Reading the interface between a minibinder and a BolA-like protein

A histidine projects from a helix of the target, a BolA-like protein from the Chlorella clade, at a spot where a loop, a strand and a helix of the binder all reach it. The binder is a 71-residue minibinder. All structures and effects on binding described here are predicted by computation, and none has been measured in a laboratory.

Target sequence: MVGSSDVEERLRTELDVQDLKVQELAGCGTSFALYIVSESFAGKRLLERHKLVNLALAPLMPHIHALSIKKAKTPEEEQGAAEKQKPPSQQQAAAM

Starting binder sequence: SNGDEITIAPYRENGVMRVRVTGAPPADAIELLKLRLRIFAENQGDPKLVREFRRAVEEEIAKLKAELAAQ

That histidine is the target's H50. To one side of it, the binder's first strand pairs with the target strand running from A66 to I69. To the other, the binder's first helix lies across a helical stretch of the target from L47 to P62. Each mutant is made from the parent, meaning the best design so far, and is compared with it.

What happens with L35I, in the binder's first helix? The mutant is predicted to bind worse, and the parent stays. L35 rests against the target's K51 and L55, whereas I35 reaches only K51, and the salt bridge from binder E31 to K51 also disappears. Isoleucine is as large as leucine but branches closer to the backbone, which probably makes it a poorer shape for reaching L55.

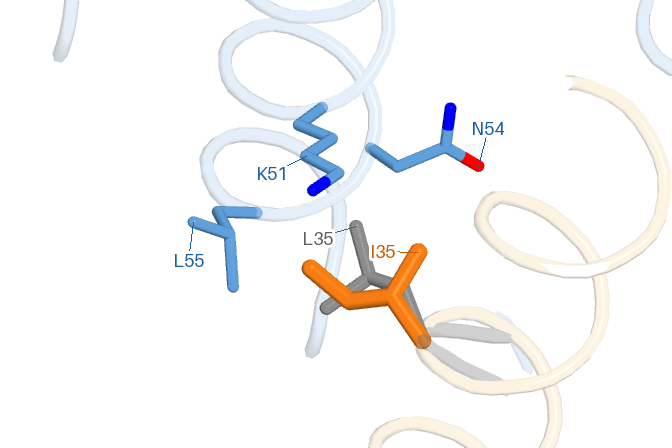
L35I beside target K51, N54 and L55, with the old side chain in gray, the new one in orange and the target's residues in blue. In every panel, a dashed line is a polar contact in that particular model; the discussion ignores those that don't recur across predictions.

Does E5D, which shortens an acidic side chain in the loop before the binder's first strand, make a difference? It ranks about the same and is not kept. Like the glutamate, D5 forms a hydrogen bond with target S68 and a salt bridge with K70. Binder D4 also comes to touch target K71. Either length of acid seems to fit here.

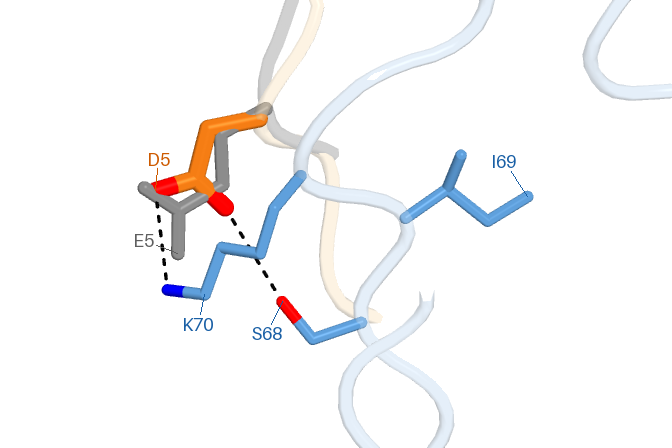
E5D with target S68, I69 and K70.

How does the binder fare with P10F in its first strand and Q44T in the loop after its first helix? The pair brings a predicted gain and becomes the parent. P10 touches target H65 and hydrogen-bonds to it through the binder's backbone, while F10 makes a bond that joins the two backbones directly. T44 lies against target P62, as Q44 does. Proline has no backbone NH, so replacing it may help the strands pair, but the two substitutions arrive together and neither can take the credit alone.

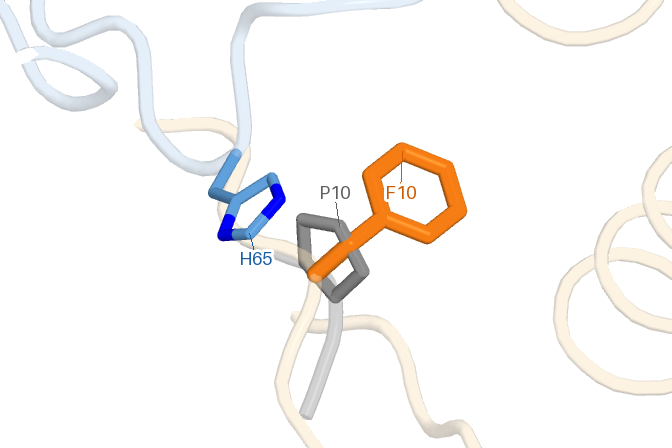
P10F next to target H65.

What does L35E, an acid in the binder's helix, do? It produces a large predicted loss, so leucine remains. E35 still touches target K51 and adds a hydrogen bond to N54, but it gives up L55 and forms no salt bridge with the lysine. The likely cost is trading a hydrophobic contact for a charge partly shielded from water.

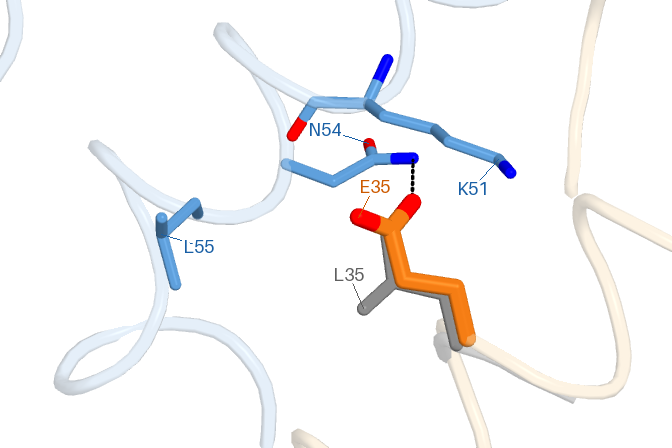
L35E with target K51, N54 and L55.

And F10T, which swaps the aromatic ring on the binder's strand for a small polar side chain? Predicted binding is essentially unchanged, and the parent keeps F10. T10 preserves the bond between its backbone and that of target H65, although binder D4 loses touch with target L46. The ring appears dispensable, which fits the idea that phenylalanine contributes mainly through its backbone.

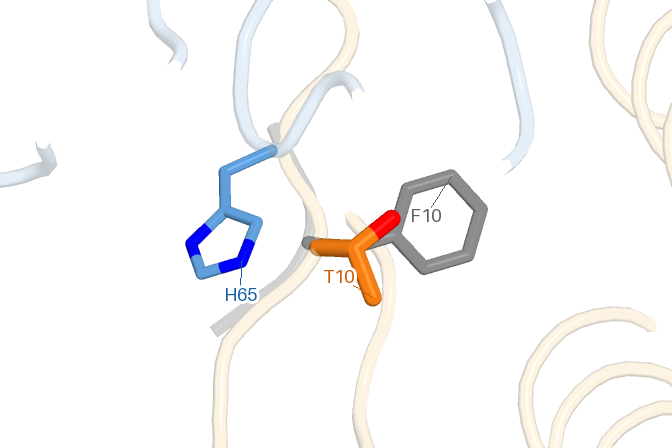
F10T next to target H65.

What comes of trimming a carbon from the binder's strand with I6V? This mutant ranks better, and V6 is carried forward. Both residues sit against target H50 and share a backbone hydrogen bond with I69, and both have the branched shape that suits a strand. The contacts do not explain the difference.

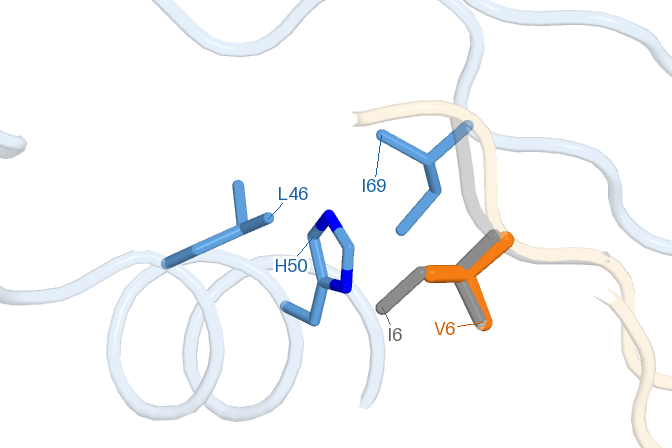
I6V among target L46, H50 and I69.

How does the binder's helix respond to E31Q together with L32P? The mutant is predicted to bind far worse and is dropped. In the parent, E31 touches target L47 and forms a salt bridge with K51, while L32 fits against L47 and H50. The mutant cannot be placed reliably on the target, so its contacts are unknown. Proline tends to disrupt a helix and glutamine removes a charge, and either or both may be responsible.

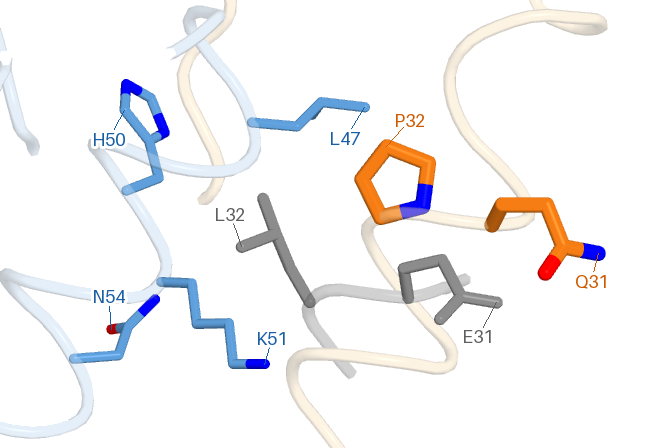
L32P and E31Q with target L47, H50, K51 and N54.

What about F10R, which puts a long, positively charged side chain on the binder's strand? It is predicted to improve binding, and the mutant becomes the parent. R10 retains the backbone bond and the contact with target H65 that F10 has in the parent, and it adds hydrogen bonds to the backbone of target P62 and I64. Binder R36 gives up its own bond to I64. A target helix ends here, and the free carbonyl oxygens typical of a helix end are plausible partners for arginine.

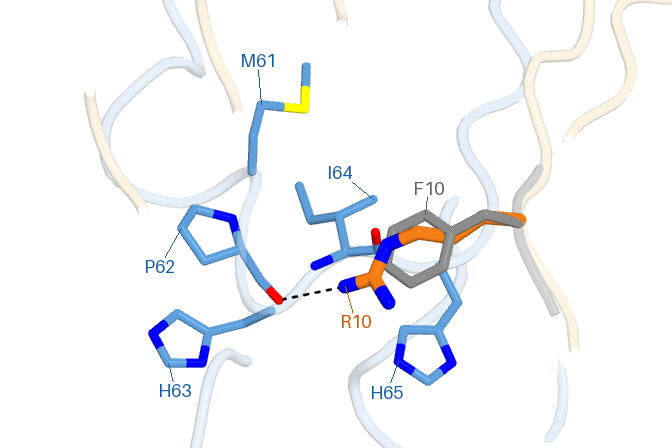
F10R beside target M61, P62, H63, I64 and H65.

What follows when T7D in the binder's strand is combined with R36K in its helix? The result ranks far worse, and neither substitution is kept. D7 touches and hydrogen-bonds to target S68 just as T7 does. K36 maintains the arginine's contact with target M61 and gains a hydrogen bond to N54. These contacts offer no clear cause. Aspartate's low preference for strands could contribute, but the two effects cannot be separated.

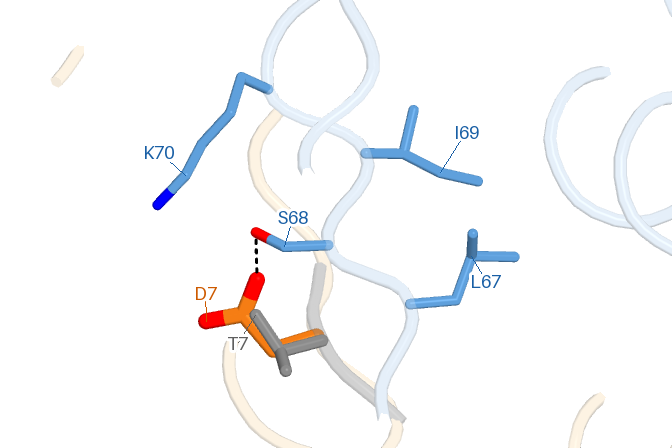
T7D with target L67, S68, I69 and K70.

Does restoring isoleucine to the binder's strand with V6I, alongside F40Y in its helix, shift the prediction? The mutant ranks about level with the parent, which stays. I6 meets target H50 and I69 as V6 does, and Y40 takes over the phenylalanine's place against target P62. Binder R36 picks up a hydrogen bond to target N54, with no evident net benefit.

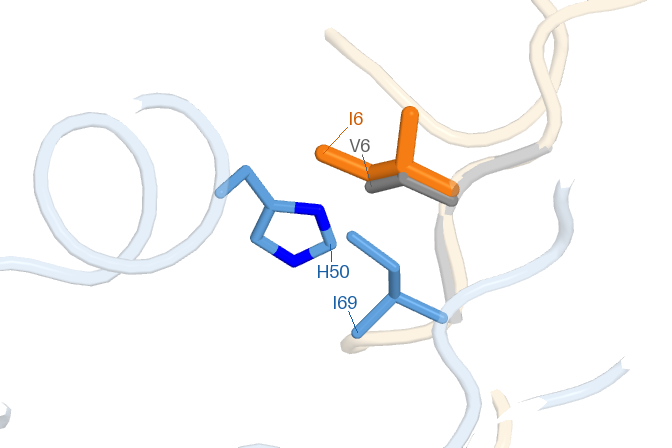
V6I with target H50 and I69.

How does L32M, an exchange of hydrophobic residues in the binder's helix, turn out? It is predicted to impair binding, so L32 is retained. Methionine touches the same target residues as leucine, L47 and H50, while binder D4 loses its contact with target L46. That contact also vanishes with F10T at no apparent cost, so it is a weak explanation. Perhaps the branched, less flexible leucine fills this space better.

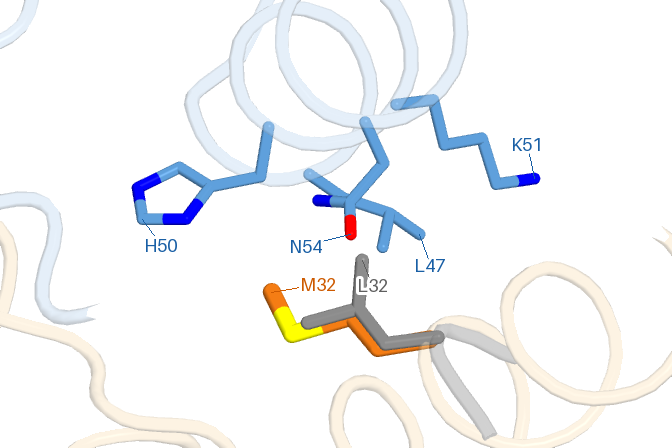
L32M among target L47, H50, K51 and N54.

What does F40Y do by itself in the binder's helix? It brings no clear predicted gain or loss, and F40 stays. Either ring lies against target P62, and the bond from binder R36 to target N54 appears again. Aromatic rings commonly stack well on proline, and the added hydroxyl seems to matter little.

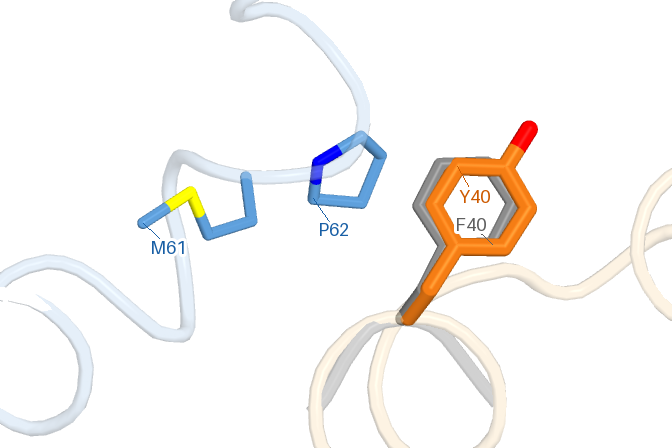
F40Y beside target M61 and P62.

Where does L35N, a polar but uncharged substitution in the binder's helix, leave the design? It ranks worse, and the parent is unchanged. N35 keeps target K51 and hydrogen-bonds to N54 but no longer reaches L55. Elsewhere, binder D4, L32 and I39 lose contact with target L46, H50 and L55, respectively. Isoleucine, glutamate and asparagine at position 35 all forfeit L55, which suggests that this hydrophobic contact underlies the preference for leucine.

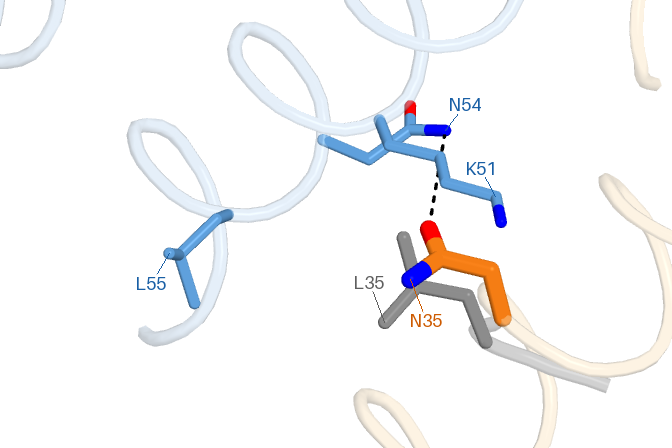
L35N with target K51, N54 and L55.

What happens when V6I is made alone in the binder's strand? The mutant is predicted to bind about as well as the parent, so V6 remains. The contact with target H50 and the backbone bond to I69 both persist. Since I6V ranks better in an earlier parent while its reversal is neutral here, valine's advantage is uncertain and may depend on the surrounding sequence.

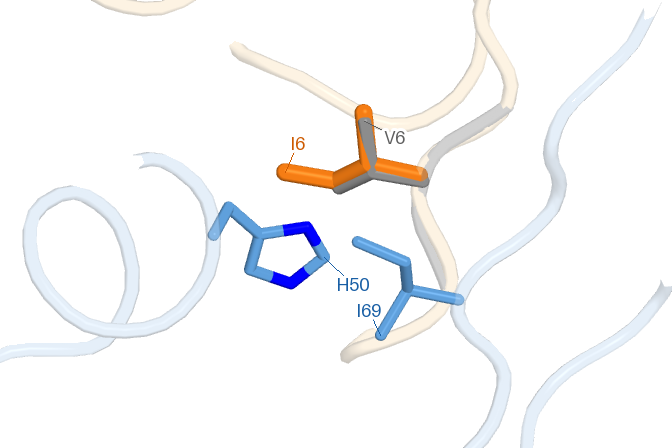
V6I beside target H50 and I69.

How does removing a charge from the binder's loop with E5N play out? The ranking is about the same, and E5 stays. N5 gives up the hydrogen bond to target S68 and the salt bridge with K70, forming a hydrogen bond to K70 instead. Binder D4 gains a contact with target K71 and a bond to the backbone of A72, while binder R10 loses its bond to target I64. These changes may offset one another, or the salt bridge may simply contribute little.

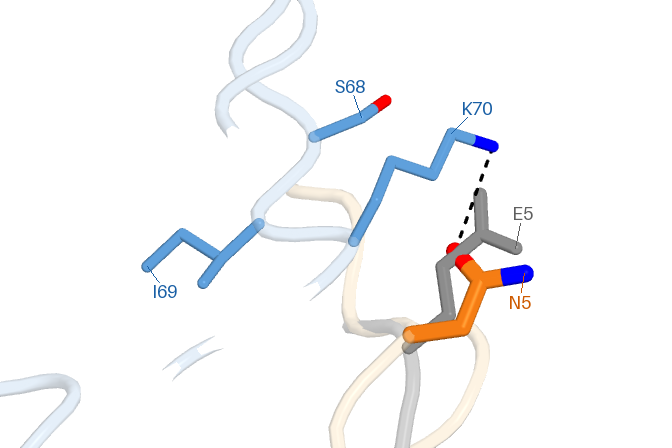
E5N with target S68, I69 and K70.

What is the effect of I39D, which places a short acid in the binder's helix? The predicted loss is large, and the substitution is discarded. I39 nestles among target N54, L55, A58 and M61, but D39 touches only A58. Binder R10 also loses its bond to target I64. New contacts from binder R36 to target N54, and from binder N43 to target A58 and P59, do not make up the difference. Aspartate probably leaves this largely nonpolar patch unfilled while pressing a charge against it.

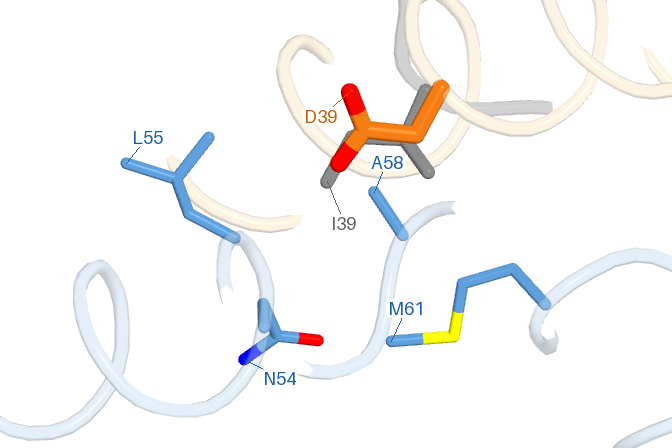
I39D among target N54, L55, A58 and M61.

The best design overall is the parent established by F10R. It differs from the starting binder by I6V, P10R and Q44T, and it is predicted to bind far better, with a confidently modelled interface.

Final binder sequence: SNGDEVTIARYRENGVMRVRVTGAPPADAIELLKLRLRIFAENTGDPKLVREFRRAVEEEIAKLKAELAAQ

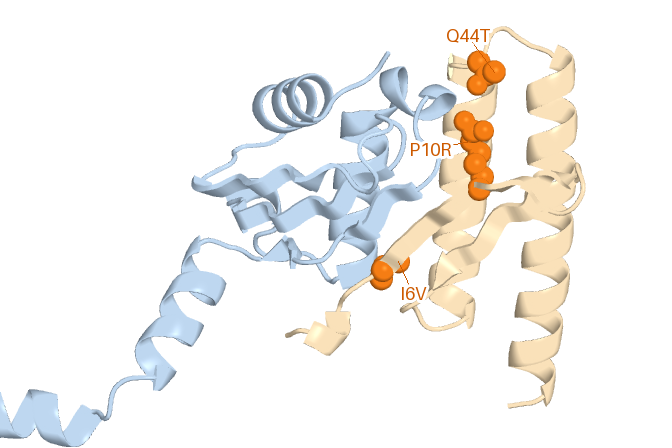
The whole final complex, with the target in pale blue, the binder in pale orange and the side chains that differ from the start as orange spheres.

Against this target, the predictions favor a binder helix with a well-fitted hydrophobic face. That means leucine at binder position 32 against target L47 and H50, leucine at 35 against K51 and L55, and isoleucine at 39 against the patch around L55, A58 and M61. At binder position 40, phenylalanine and tyrosine serve about equally against target P62.

They also favor a binder strand whose backbone pairs with target I69, L67 and H65 through positions 6, 8 and 10. Valine or isoleucine suits position 6, with an uncertain edge for valine. Arginine ranks best of the residues tried at position 10, where it reaches the target backbone at P62 and I64. Binder position 5 accepts glutamate, aspartate or asparagine, and T44, never tested alone, makes no target contact in the final model.

The predictions argue against acids at binder positions 35 and 39, against trading the contact with target L55 for a hydrogen bond to N54, and even against the conservative substitutions L35I and L32M. The pairs E31Q with L32P and T7D with R36K are also strongly disfavored, although the share of each substitution remains unknown.